Student: The target is a bacterial MIP18 family-like domain-containing protein: MLDERTIERVKREIYDALRSVDDPELGVNLVDLGLIYGIQLTPDGFVTIRMTLTTPGCPMHESLADGVGAALAHIPELMGGEIELVWEPRWTPERLTPEGRRLLGLA

The starting nanobody, numbered sequentially, is: QVQLQESGGGLVQPGGSLRLSCAASGFTLRGHLMSWVRQAPGEGREWVSSIEANTGETYYADSVKGRFTIARDNVKNTLYLLMDSLKSDDTAVYYCARLAMSGLRFRLSWGQGTQVTVSS

Backbone model:
């Protein structure tokens, strides 16, 4: 069972690992696009990643899930997890990080 | 019924070589991302290497790049870690792991580990 200090460290590592996963249409990582709405990690090592997509009907969400799983497979405290796709609040460009805006040429 | 059993660990001198094996049962190695992870005494687990299911592309931690090679034998359903130029820093219990994807969910399965000790 993970203690609270380890849970907070591992949640930060998960967030950082998601920077290696790009949205295939925009070529910018999920974190800098502002697609990650929340991360929950249980003491028994199960993560839930609440996230959205810029296009709700995008057929690439299965490919994104594979990429997320692979990125998180490098975090040995994890036993598994899931992606929870959410549509509220809707994604808007205001969710882009400053780096996301720069990478898209909007800064 | 998914099982991973590591073997091939032991005591070796610095500069030596070992081959670790991970025998898999209850699933076919082909079709899964497989990894090696190690844990030194008193430390957290450290990712070592992975092999991608579909492409067979390999990935290595910087600490082992150029010295370790991950490989799989689909006939024997066995994952390998070929370790060369071993250093005392490589002393650890080595685990193999399987990533399984199902839609938006994933699971990691871990073996029991095999001890590698690099000692002069």

Tutor: All structures and effects on binding here are predictions, with no experiment behind them.

Student: What do R105Y and F106Q do in the binder's CDR3?

Tutor: Together they are expected to hurt badly. In the starting design, R105 lies against the target's E82, while F106 packs against its G69, L72, G80 and G81 and forms a backbone hydrogen bond with G81. The mutant cannot be placed reliably. Losing the ring between the target's helix and strand is a plausible cause, though the mutations aren't separated.

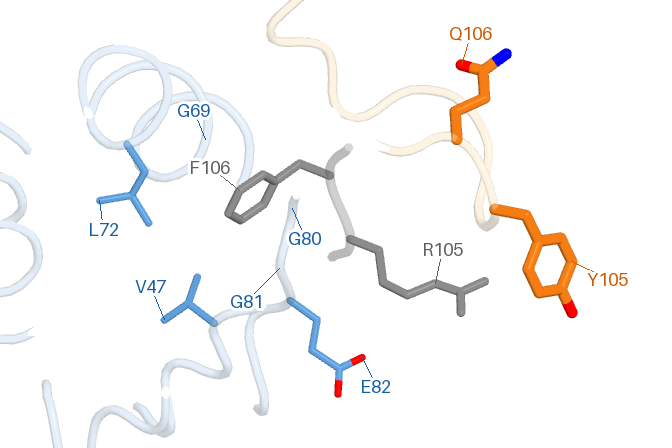
R105Y and F106Q, overlaid on the earlier pose near target G69, L72 and E82, with old side chains gray, new ones orange and target residues blue. Throughout, dashed lines are the polar contacts of just the one model drawn; the text follows the consensus of the predictions, so the two can differ.

Student: What about R107L with L108Y, further along CDR3?

Tutor: The pair is computed to be neutral. L107 touches target F46, as arginine does. Y108 keeps leucine's packing on target A73, L78 and M79 and its backbone bond to M79. It also reaches L72 and G80, and hydrogen-bonds to the backbone of G69. These extra contacts bring no net gain, so the start remains the working design.

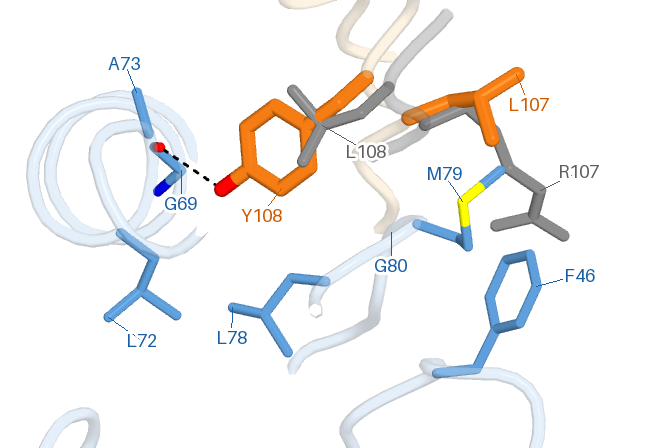
R107L and L108Y beside target F46, G69, A73 and M79.

Student: And M101K with L104S, in the same loop?

Tutor: That is computed to be strongly unfavorable. M101 normally rests on target A65, and L104 on target I83 and L85, with a backbone hydrogen bond to I83. The mutant has no dependable pose, perhaps because polar side chains suit these nonpolar partners poorly.

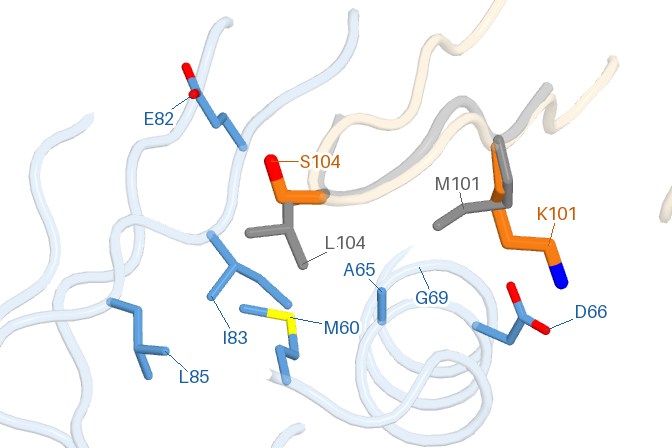
M101K and L104S near target A65, I83 and L85.

Student: How does R105P fare with F106Q?

Tutor: It is expected to hurt greatly, and no convincing pose emerges. The ring at 106 is lost again, and proline might also distort the backbone where it pairs with the target's strand.

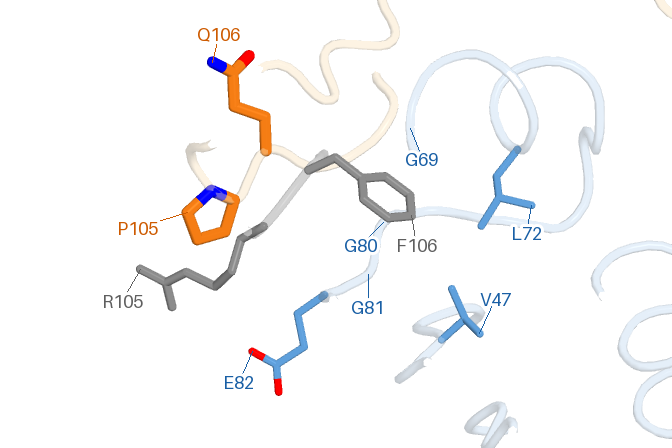
R105P and F106Q, overlaid on the earlier pose near target L72, G81 and E82.

Student: What does R107T do alone?

Tutor: Little change is expected. Threonine gives up arginine's contact with target F46 and only grazes M79 and G80, while binder L104 picks up target H61. The F46 contact seems dispensable, but the mutation isn't kept.

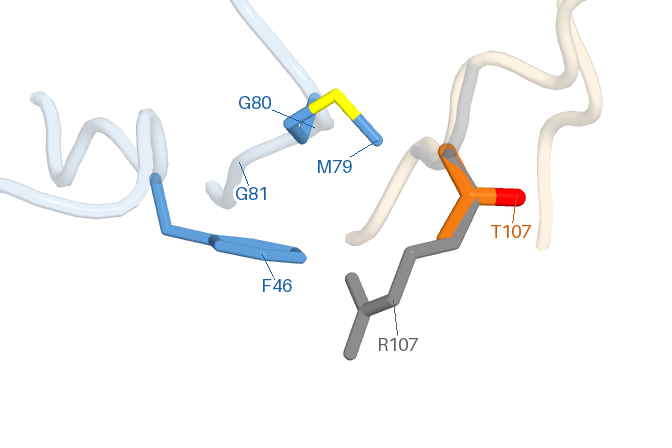
R107T near target F46, M79 and G80.

Student: And F106H alone?

Tutor: This is computed to be highly unfavorable, with no trustworthy placement on the target. Here position 106 is isolated. Histidine retains a ring, but a smaller, more polar one, which probably suits the surface around target L72 poorly.

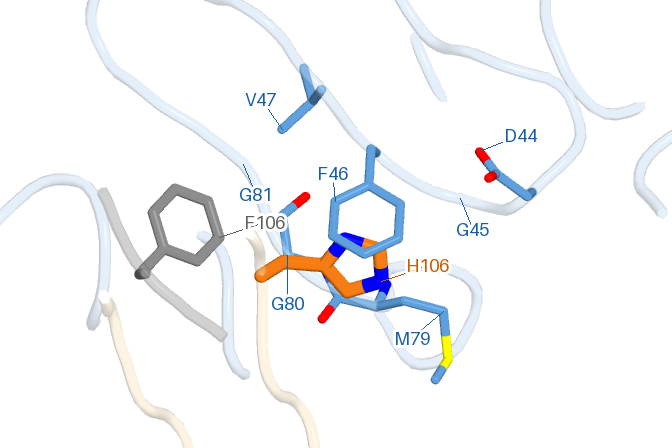
F106H, overlaid on the earlier pose near target V47, G80 and G81.

Student: What happens with M101W and G103I in CDR3?

Tutor: They are expected to hurt severely. In the working design, M101 packs against target A65 and G103 just brushes it. The mutant finds no reliable pose. Added bulk may crowd the target's helix, or the loop may need glycine's flexibility.

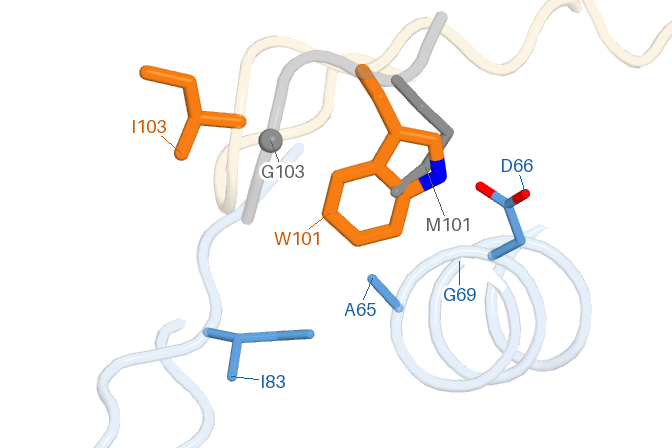
M101W and G103I near target A65, D66 and G69.

Student: How about L104Y with R107A?

Tutor: The computed effect is negligible, so neither is adopted. Y104 preserves the contacts with target I83 and L85, and adds packing against M60 and a hydrogen bond to its backbone. A107 loses target F46. There seems to be room for a ring at 104, although a gain and a loss could be cancelling.

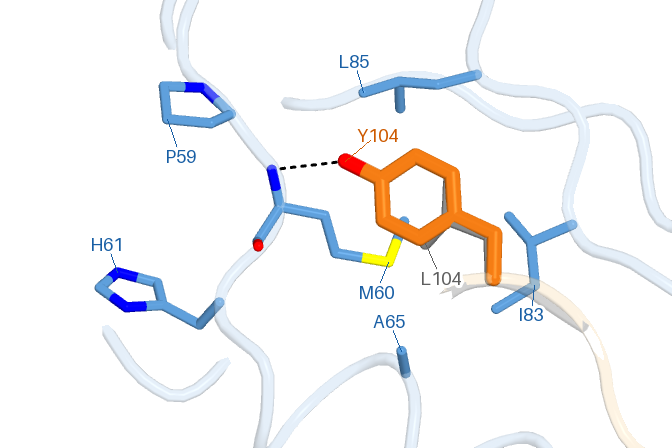
L104Y beside target M60, I83 and L85.

Student: What of N54G in CDR2, together with R107Q?

Tutor: They are expected to make no real difference, and the working design stands. Neither residue at 54 touches the target steadily. Q107 loses target F46 and only skims M79 and G80, much like threonine and alanine.

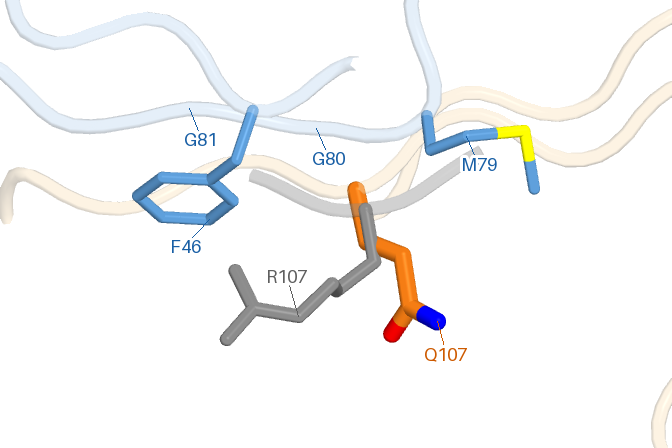
R107Q near target F46, M79 and G80.

Student: What does L108M do?

Tutor: It is computed to be favorable, and this mutant becomes the working design. Methionine keeps the backbone bond and packing with target M79, but drops leucine's contacts with A73 and L78. Its flexible, unbranched chain may fit more comfortably, though the contacts don't explain the gain.

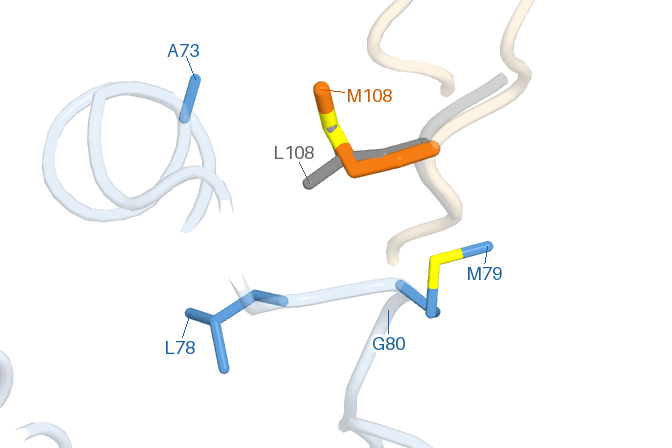
L108M beside target A73, L78 and M79.

Student: And E52R in CDR2, combined with F106Y?

Tutor: The pair is expected to help, and both join the working design. E52 has no steady partner, whereas R52 hydrogen-bonds to the backbone of target D66, and a positive charge may suit that acidic neighbor. Y106 still packs against target G69, L72 and G81, adds V68, E82 and I83, and hydrogen-bonds to the backbone of A65. Tyrosine thus supplies a hydroxyl without sacrificing the ring. Either mutation, or both, could account for the gain.

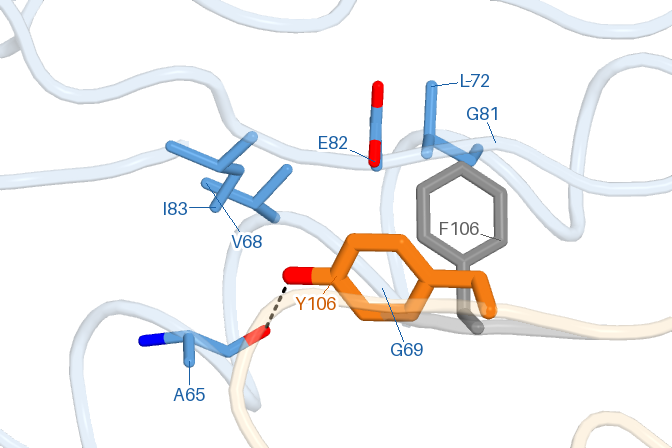
F106Y among target A65, V68, L72 and I83.

Student: How do G31D in CDR1 and R105T fare?

Tutor: They are computed to be about neutral and aren't carried forward. Position 31 has no steady contact either way. R105 forms a salt bridge with target E82 in the working design, while T105 scarcely reaches it, and binder Y106 loses E82 too. The bridge appears nonessential.

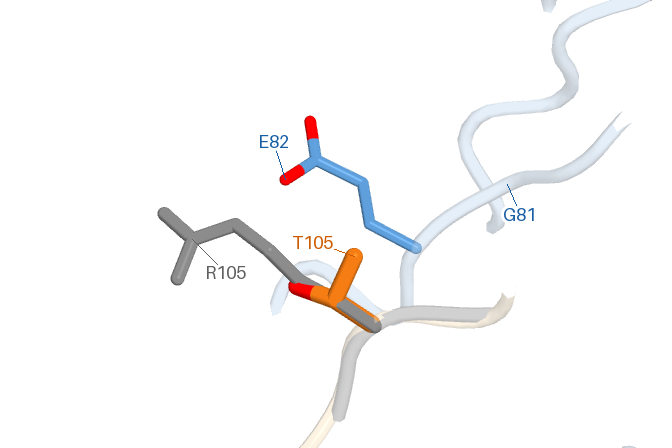
R105T near target G81 and E82.

Student: What about Y106N?

Tutor: It is expected to hurt a great deal, leaving no credible pose. Asparagine can form hydrogen bonds, but is probably too short and polar to fill tyrosine's place between the target's helix and strand.

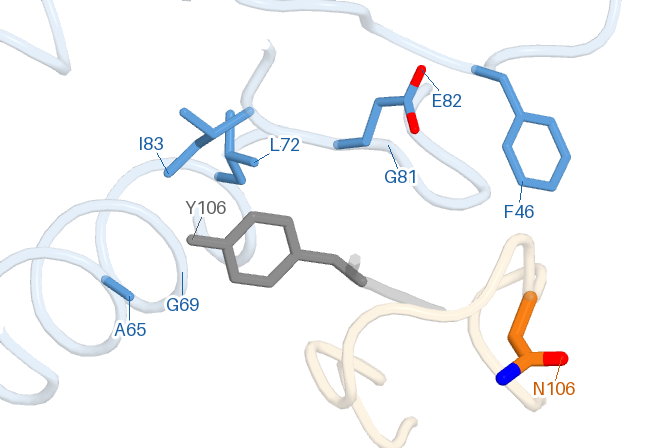
Y106N, overlaid on the earlier pose near target A65, L72 and G81.

Student: And R105T paired with R107E?

Tutor: That combination is computed to be very unfavorable. The salt bridge to target E82 and the packing on F46 both go, as does binder R52's bond to target D66. Since R105T is tolerated alongside G31D, suspicion falls on the glutamate, or on removing both positive charges near an acidic surface.

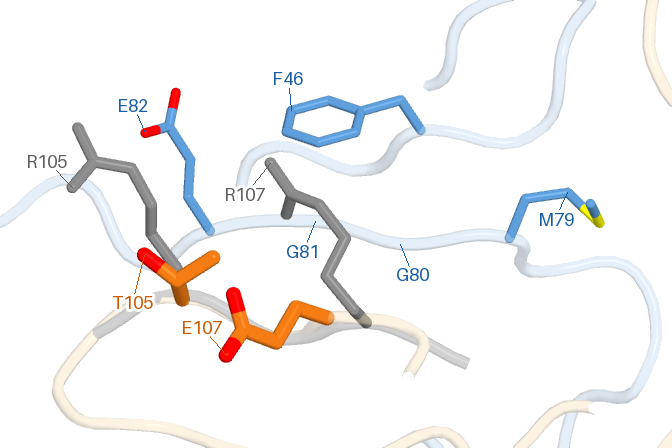
R105T and R107E near target F46 and E82.

Student: What does Y106L do?

Tutor: It is expected to hurt. Leucine keeps the backbone bond to target G81 and touches G69 and L72, but loses A65, V68 and I83. The binder also shifts, so its L33, R45 and W47 leave target A70, P76 and H74, respectively. Being hydrophobic is apparently not enough at 106.

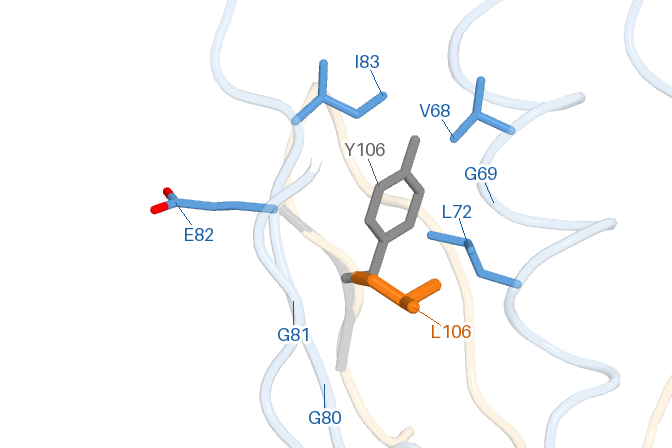
Y106L beside target G69, L72, G80 and G81.

Student: How about M108A?

Tutor: The computed effect is strongly unfavorable. Alanine holds no steady contact, not even the backbone bond to target M79. The pose moves, and the binder's L33, R45 and L99 lose target A70, P76 and G69. A substantial side chain at 108 seems to anchor this end of the loop.

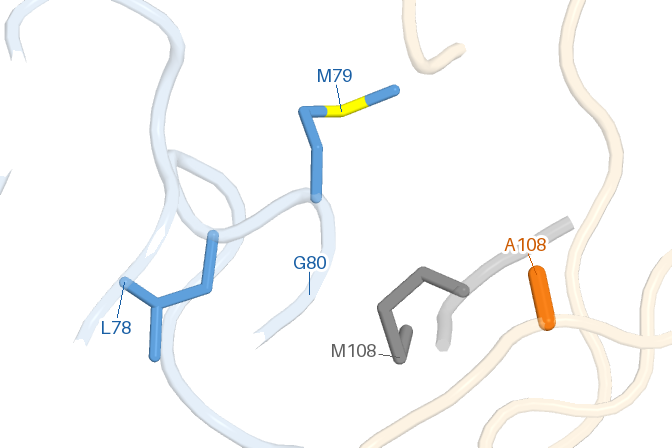
M108A near target L78, M79 and G80.

Student: What happens with L33T in CDR1 plus R105T?

Tutor: This mutant is computed to be favorable and becomes the working design. L33 packs against target A70, whereas T33 only grazes A70 and A73. Binder R52 now settles against A70 and gives up its bond to target D66, while T105 loses the salt bridge to target E82. A smaller residue at 33 may make room for R52, but L33T is not tested alone.

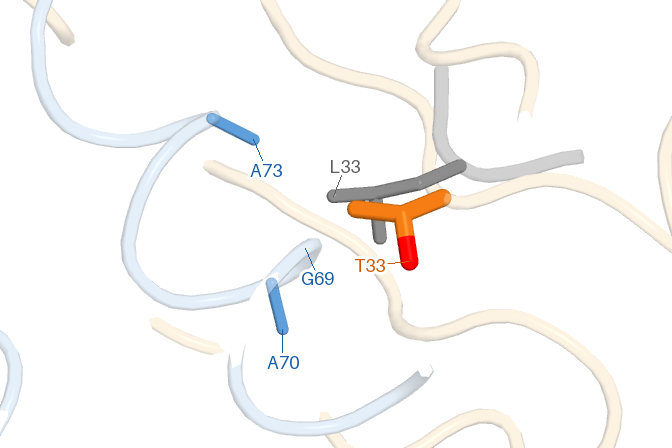
L33T near target G69, A70 and A73.

Student: What does Y106H do in this design?

Tutor: It is computed to be sharply unfavorable. Y106 packs against target V68, G69, L72, G81 and I83 and hydrogen-bonds to the backbone of A65, whereas the histidine mutant cannot be positioned with any certainty. As with F106H, the smaller, more polar ring probably fills this largely nonpolar site poorly, and tyrosine stays.

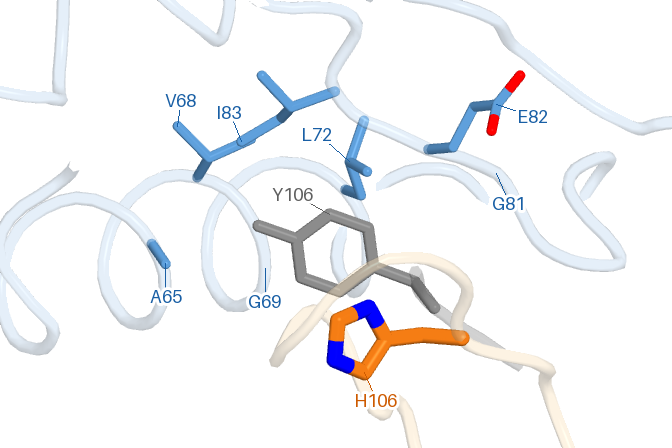
Y106H, overlaid on the earlier pose near target A65, V68, L72 and I83.

Student: And R52Y with R107Q?

Tutor: They are expected to hurt heavily. R52 bonds to the backbone of target S63 in the working design. Y52 loses that bond, keeps target A70, and both packs against and hydrogen-bonds to H74. Q107 loses target F46. The earlier tolerance of R107Q points toward position 52, or the combined loss of positive charge, though the contacts don't settle it.

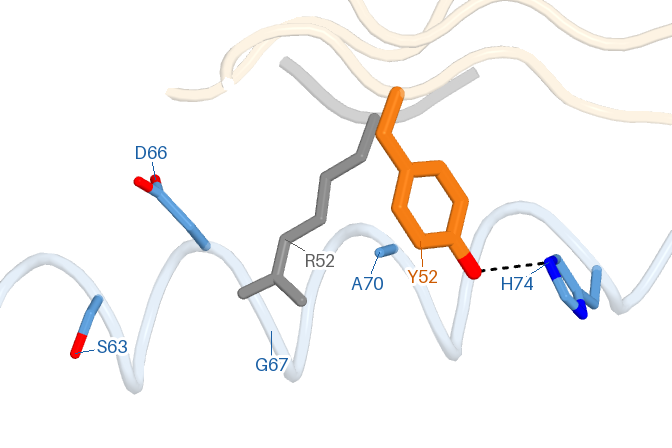
R52Y near target S63, A70 and H74.

Student: Which design comes out best overall?

Tutor: The working design carrying L33T, E52R, R105T, F106Y and L108M. It is computed to be far more favorable than the start, and its interface is predicted with confidence.

Its sequence is: QVQLQESGGGLVQPGGSLRLSCAASGFTLRGHTMSWVRQAPGEGREWVSSIRANTGETYYADSVKGRFTIARDNVKNTLYLLMDSLKSDDTAVYYCARLAMSGLTYRMSWGQGTQVTVSS

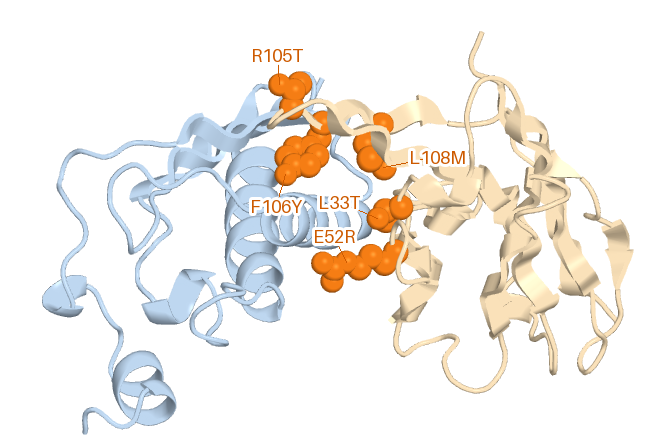
The whole final complex, with the target pale blue, the binder pale orange and the side chains that differ from the start as orange spheres.

Student: What does this target want from a binder?

Tutor: The predictions favor a CDR3 that runs along the target's strand, with binder positions 104, 106 and 108 making backbone hydrogen bonds to target I83, G81 and M79. Position 106 does best with tyrosine or phenylalanine, packed between helix and strand around target G69, L72 and G81. Position 108 needs a sizeable, mostly nonpolar side chain against target M79, with methionine ahead of leucine. At 104, leucine covers target I83 and L85, and tyrosine appears acceptable.

Around that core, the binder's L99 and M101 rest on the target's helix, its W47 and Y59 meet target H74, and its R45 meets target P76. Arginine at 52 and threonine at 33, both near target A70, belong to the favored design, though each arrives with another mutation. Position 105 accepts threonine, and 107 tolerates several uncharged residues while R105 is present.

The predictions argue against histidine, asparagine, leucine and probably glutamine at 106, and against alanine at 108. On the evidence of paired mutations, they also discourage polar residues at 101 and 104, extra bulk at 101 and 103, and possibly tyrosine at 52, glutamate at 107 or losing the positive charges at both 105 and 107.